# Editing a nanobody against a CRM domain-containing protein

The target, a CRM domain-containing protein from Pseudomonadota: MYTQSGSERHALRSRAHGLKPVVIIGTKGLTPEVVKAIDEALAHHQLIKVKLPPAAEREEDLIEQIADQLKAETVQTVGRIAVLYRPKPEENKR

The starting nanobody: QVQLQESGGGLVQAGGSLRLSCAASGSIGPYFLMGWYRQAPGKQREFVAISLNGPTNVAGSVKGRFTISRDNAKNTVYLQMNSLEPEDTAVYYCNVYKDRTLYWGQGTQVTVSA

The two are predicted to dock like this:
Amino acid sequence: MYTQSGSERHALRSRAHGLKPVVIIGTKGLTPEVVKAIDEALAHHQLIKVKLPPAAEREEDLIEQIADQLKAETVQTVGRIAVLYRPKPEENKR
Amino acid sequence: QVQLQESGGGLVQAGGSLRLSCAASGSIGPYFLMGWYRQAPGKQREFVAISLNGPTNVAGSVKGRFTISRDNAKNTVYLQMNSLEPEDTAVYYCNVYKDRTLYWGQGTQVTVSA
């Protein structure tokens, strides 16, 4: 779990407020194409929304496992919407 | 890069079982997305099963018959296929997602005879 500074986290939540989900995990659930779409969206936008399946149809830690796989942070999750963040790649990114 | 080696395919009668294996080589770590797709003649490659470290998913058409599992120490994913039907006849491909790239194996043929 990663925590940005207070002002960074506030800015991320404010920016995310106006976003629409760019990836929807549909009725087929988790697939390599869904994960690839999330990864590409993070690379292009750094901050994205992902619509999750209903909780009864998914594993409890699905989004945290996806974020961990993609080296991204979960900024917040509200209902079926997860906000993910991964800063721009750079030579010494951490 | 990641190299994938499938095994376990073959000819089986309907109602039978097969277990496919796919070993990944290279430095991929224990948390990579691994999975299986299949392609029947004249059809598009279709999703069969996927595993993260814990969460799994299988296609609706094989739910209850196919089970995916993995051995992270060996970077190996397995597909246990039970109650096979002729419609399951296809080339089965293993895949791994790493660093924005989907890596595919060369495939293993599964043929289910009536």

The site was mostly helical, with an adjoining loop. Binder Leu33, Tyr37, Phe47, Ile50 and Leu102 surrounded target Pro32. CDR2 reached the target's Lys28 to Thr31 loop and Gln65, while CDR3 met target Lys36 and Asp39. Numbering runs sequentially along each chain, without an antibody scheme.

All structures and outcomes here were computed, and none came from an assay. Each step was compared with the reference, the best design up to that point.

## Step 1: Arg100 to Lys

Binder Arg100, in CDR3, only grazed target Lys36, Asp39 and Ala43. The lysine variant was inferior by the score and was dropped. It had no reliable pose, so contacts could not explain the cost of an edit that preserved the charge.

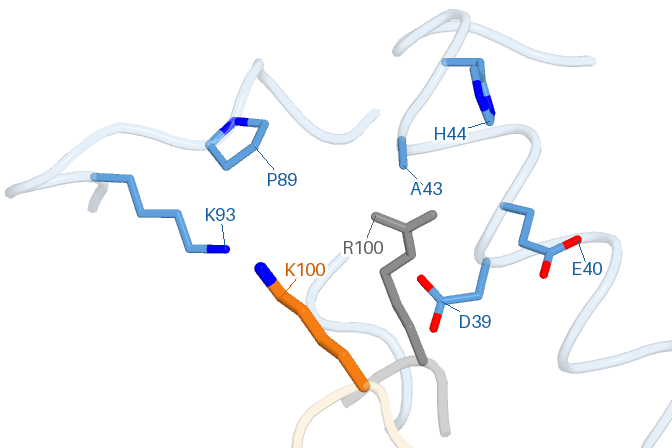
Arg100 to Lys, with the old side chain gray, the new one orange, and target residues, including Asp39, Glu40 and Ala43, blue. The close-ups each come from a single predicted structure, whose polar contacts are dashed; only those that persist from model to model count as bonds in the text.

## Step 2: Gly54 to Ser, Leu102 to Arg

In CDR2, Gly54 brushed target Glu59; in CDR3, Leu102 rested on target Pro32. The predicted effect was negative, and neither edit was kept. The pose was uncertain, but charged arginine may have suited the nonpolar proline ring poorly.

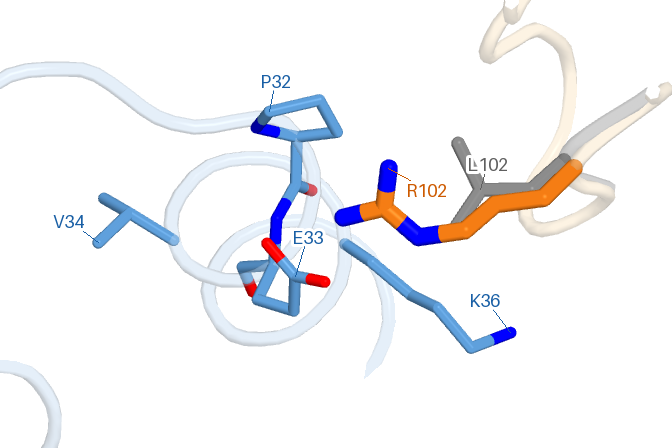
Leu102 to Arg, overlaid on the reference pose near target Pro32, Glu33 and Lys36.

## Step 3: Asn57 to Gln, Arg100 to Met

CDR2's Asn57 hydrogen-bonded to the backbone of target Lys28 and Leu30, while binder Arg100 made only glancing contact. This pair was inferior by the score, leaving the reference unchanged. No dependable pose emerged, though glutamine's extra length could have misplaced the bonding amide.

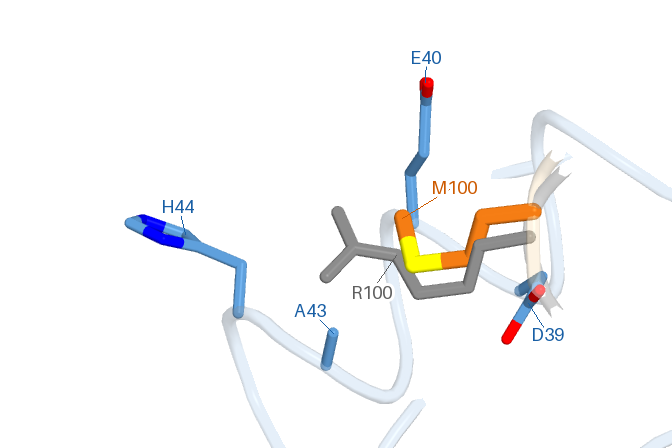
Arg100 to Met, beside target Asp39, Glu40 and Ala43.

## Step 4: Leu33 to Gly, Asn57 to Tyr

CDR1's Leu33 lay against target Pro32 and Val35, and binder Asn57 held the target loop's backbone. With a negative predicted effect, both edits were discarded. Placement was unclear; glycine may have left a hollow, or tyrosine crowded the loop.

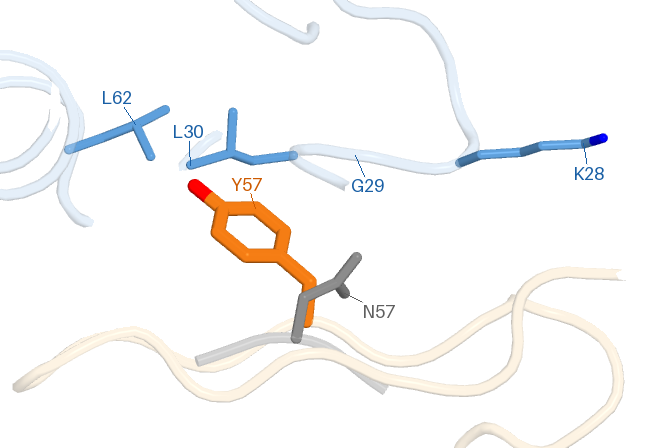
Asn57 to Tyr, beside target Lys28, Gly29 and Leu30.

## Step 5: Asn57 to His, Tyr97 to Leu

The binder's loop-contacting Asn57 changed alongside CDR3's Tyr97, which touched target Val35, Lys36 and Asp39, hydrogen-bonded to Asp39 and shared a backbone hydrogen bond with target Gln69. The variant was inferior by the score and was set aside. It lacked a trustworthy pose, and either edit could have cost hydrogen bonds.

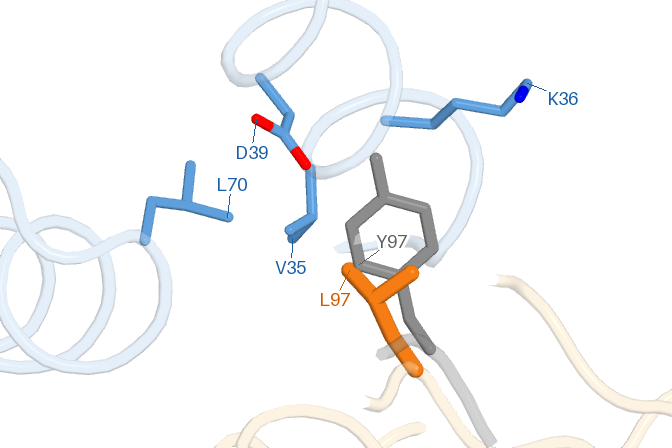
Tyr97 to Leu, overlaid on the reference pose near target Val35, Lys36 and Asp39.

## Step 6: Ile50 to Leu, Arg100 to Tyr

CDR2's Ile50 sat against target Leu30, Thr31 and Pro32, while binder Arg100 skimmed target Lys36, Asp39 and Ala43. The pair was superior by the score and became the reference.

Leu50 kept the same partners. Tyr100 settled against target Asp39, Glu40 and Ala43, with a hydrogen bond to target Arg86 and a backbone one to target Lys36. Binder Tyr31 and Asn53 lost backbone hydrogen bonds to target Gln69 and Gln65, respectively. A broad ring with a polar tip plausibly suited this patch, although neither edit was tested alone.

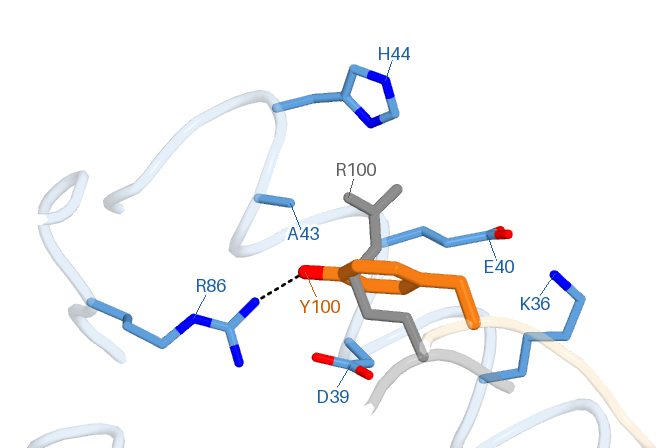
Arg100 to Tyr, beside target Asp39, Glu40, Ala43 and Arg86.

## Step 7: Leu52 to Phe

CDR2's Leu52 now only brushed target Leu30. The predicted effect was strongly negative, so leucine stayed. The variant could not be placed reliably; perhaps the ring was too bulky, but so light a contact did not explain the loss.

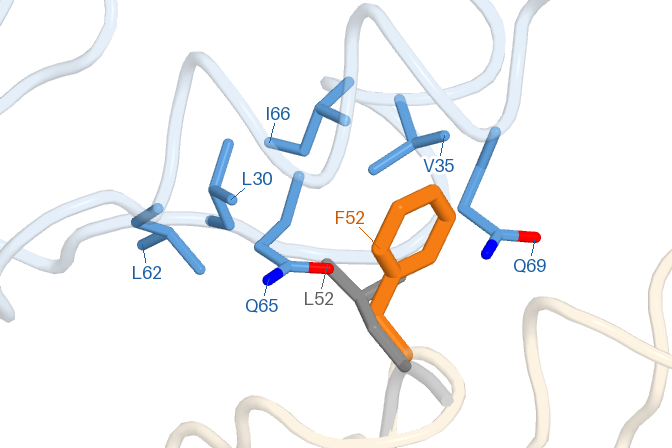
Leu52 to Phe, overlaid on the reference pose near target Leu30, Ile66 and Gln69.

## Step 8: Tyr100 to Ile, Leu102 to Ala

Binder Tyr100 covered the patch around target Glu40 and bonded to target Arg86; binder Leu102 touched target Pro32 and Lys36. Far inferior by the score, the variant was dropped. Its pose was unresolved, but both smaller side chains probably covered less surface, and isoleucine lacks a hydroxyl.

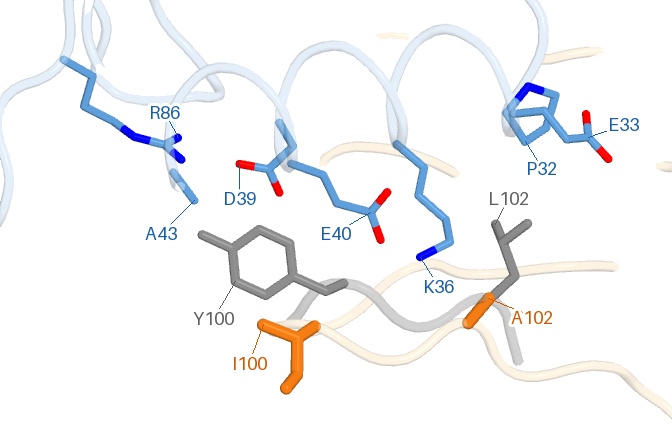
Tyr100 to Ile and Leu102 to Ala, overlaid on the reference pose near target Pro32, Lys36, Glu40 and Arg86.

## Step 9: Phe32 to Tyr, Leu33 to Asp

In CDR1, Phe32 leaned on target Val35, Gln69 and Leu70, and neighbouring Leu33 on target Pro32 and Val35. The reference stood, as the predicted effect was strongly negative. No credible pose resulted, possibly because polar groups pay to shed water against nonpolar surface.

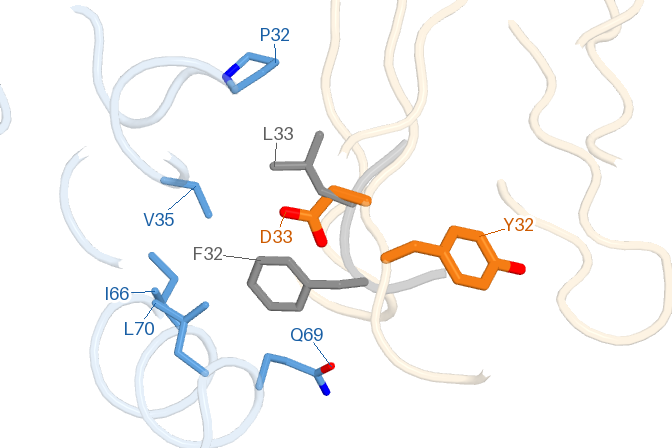
Phe32 to Tyr and Leu33 to Asp, overlaid on the reference pose near target Pro32, Val35 and Leu70.

## Step 10: Leu102 to Ile

Binder Leu102 contacted target Pro32 and Lys36. The predicted effect was about neutral, and leucine was retained. Isoleucine kept both partners and added target Glu33, suggesting that a similarly sized hydrophobic group served about as well.

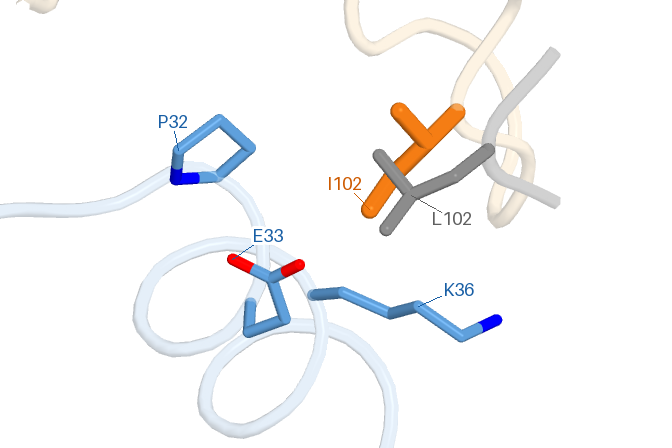
Leu102 to Ile, beside target Pro32, Glu33 and Lys36.

## Step 11: Asn53 to Gly, Asn95 to Tyr

CDR2's Asn53 scarcely reached target Gln69, and CDR3's Asn95 grazed target Pro32. The predicted effect was positive, and both edits were carried forward. Gly53 made no lasting contact, whereas Tyr95 pressed against target Pro32. Fuller coverage of the proline or a freer CDR2 backbone could have been responsible.

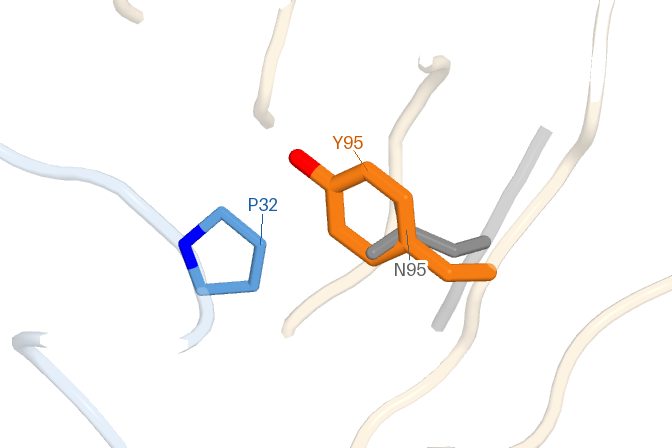
Asn95 to Tyr, beside target Pro32.

## Step 12: Tyr95 to Val

The binder's new Tyr95 rested on target Pro32. Valine proved superior by the score and entered the reference. It kept that contact, while binder Tyr37 and Leu102 gained packing against target Glu33. The compact side chain probably let its neighbours sit closer.

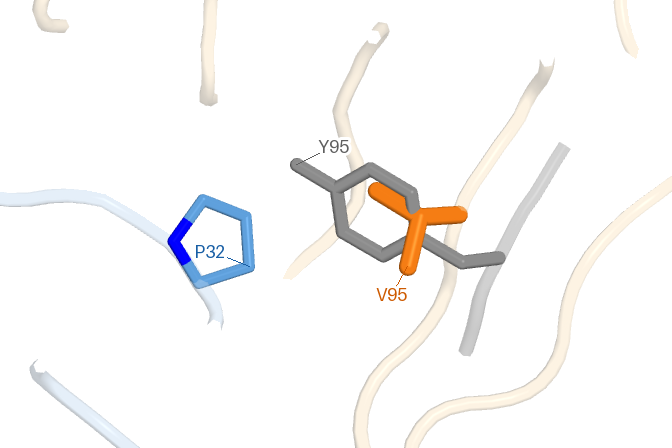
Tyr95 to Val, beside target Pro32.

## Step 13: Phe32 to Tyr, Leu102 to Glu

Binder Phe32 met target Val35, Gln69 and Leu70; binder Leu102 met target Pro32, Glu33 and Lys36. The result was far inferior by the score and was discarded.

The pose shifted: Tyr32 retained only target Gln69, Glu102 merely grazed target Lys36, and binder Tyr37 stopped packing against target Glu33. The added hydroxyl may have disturbed nonpolar packing, or the new carboxylate repelled Glu33.

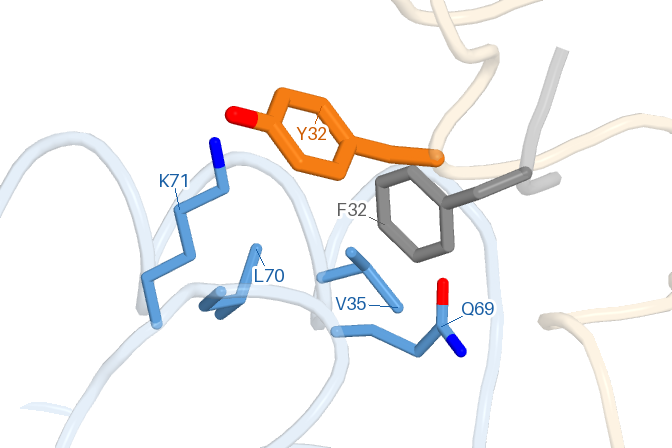
Phe32 to Tyr, beside target Val35, Gln69 and Leu70.

## Step 14: Phe32 to Ser, Leu33 to Lys

Together, these CDR1 residues covered target Pro32, Val35, Gln69 and Leu70. Replacing them had a large negative predicted effect, so both stayed. The pose was uncertain, but small serine and charged lysine were probably poor partners for this largely hydrophobic patch.

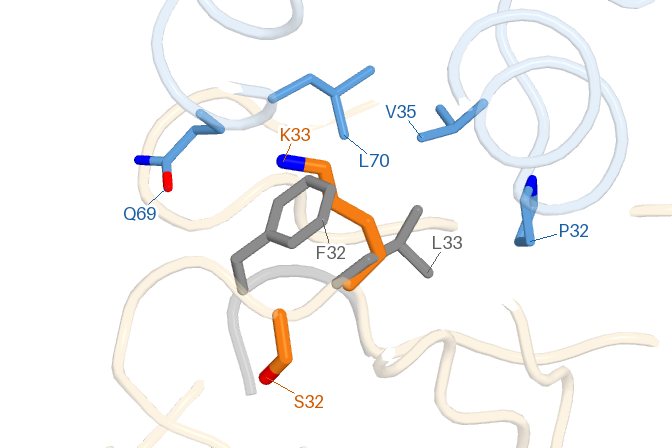
Phe32 to Ser and Leu33 to Lys, overlaid on the reference pose near target Pro32, Val35 and Leu70.

## Step 15: Leu52 to Gly, Tyr100 to Asp

Binder Leu52 now lay against target Ile66, and binder Tyr100 still covered target Asp39, Glu40 and Ala43. By the score, the pair was far inferior and was not kept. No reliable placement emerged. Glycine presumably gave up packing, while aspartate may have been repelled by the target's acidic side chains.

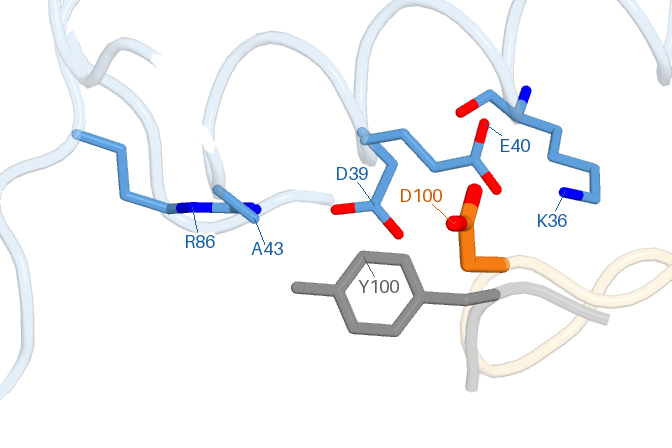
Tyr100 to Asp, overlaid on the reference pose near target Asp39, Glu40 and Arg86.

## Step 16: Pro55 to Leu

CDR2's Pro55 touched target Leu62 and Gln65. The predicted effect was positive, and the edit was kept. Leu55 preserved both contacts and added a backbone hydrogen bond to target Gln65, although binder Phe32 lost contact with target Val35. Removing proline frees a backbone NH and loosens the chain, either of which may have allowed the bond.

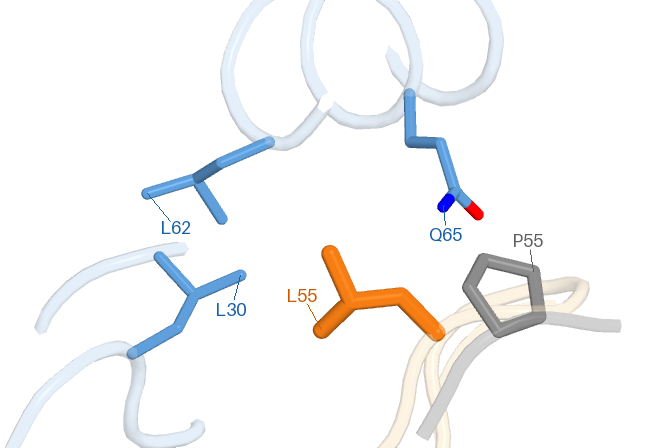
Pro55 to Leu, beside target Leu30, Leu62 and Gln65.

## Ile50 to Leu, Asn53 to Gly, Pro55 to Leu, Asn95 to Val and Arg100 to Tyr

These edits made up the best design, which was far superior to the start by the score and had a confidently predicted interface.

Its sequence: QVQLQESGGGLVQAGGSLRLSCAASGSIGPYFLMGWYRQAPGKQREFVALSLGGLTNVAGSVKGRFTISRDNAKNTVYLQMNSLEPEDTAVYYCVVYKDYTLYWGQGTQVTVSA

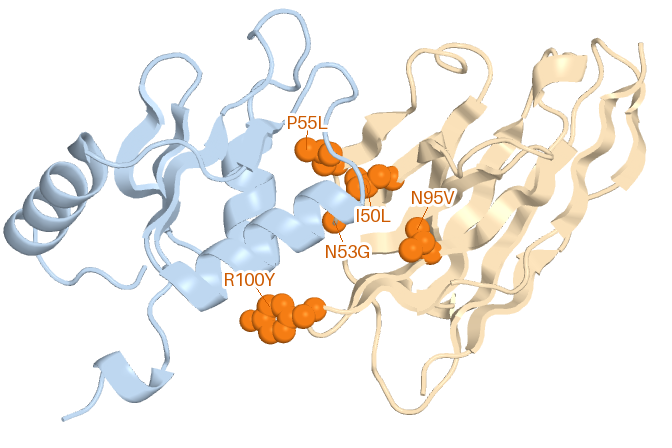
The final complex, with the target pale blue, the binder pale orange and the changed side chains as orange spheres.

## What this target wants

The predictions favored a largely hydrophobic collar around target Pro32, built from binder Leu33, Tyr37, Phe47, Leu50, a compact Val95, and leucine or isoleucine at 102. Binder Phe32, Leu52 and Leu55 extended the packing along the target's Leu62 to Leu70 stretch.

At polar patches, they favored neutral hydrogen-bonding side chains: binder Tyr37, Tyr97 and Tyr100 for target Glu33, Asp39 and Arg86, respectively, and binder Asn57 for the target loop's backbone.

On the binder, they disfavored phenylalanine at 52 and lysine at 100. Less certainly, because those edits came in pairs, they argued against charge at 33 or 102, polar replacements for Phe32, aspartate at 100, trimming the interface leucines to glycine or alanine, and replacing Asn57 or Tyr97.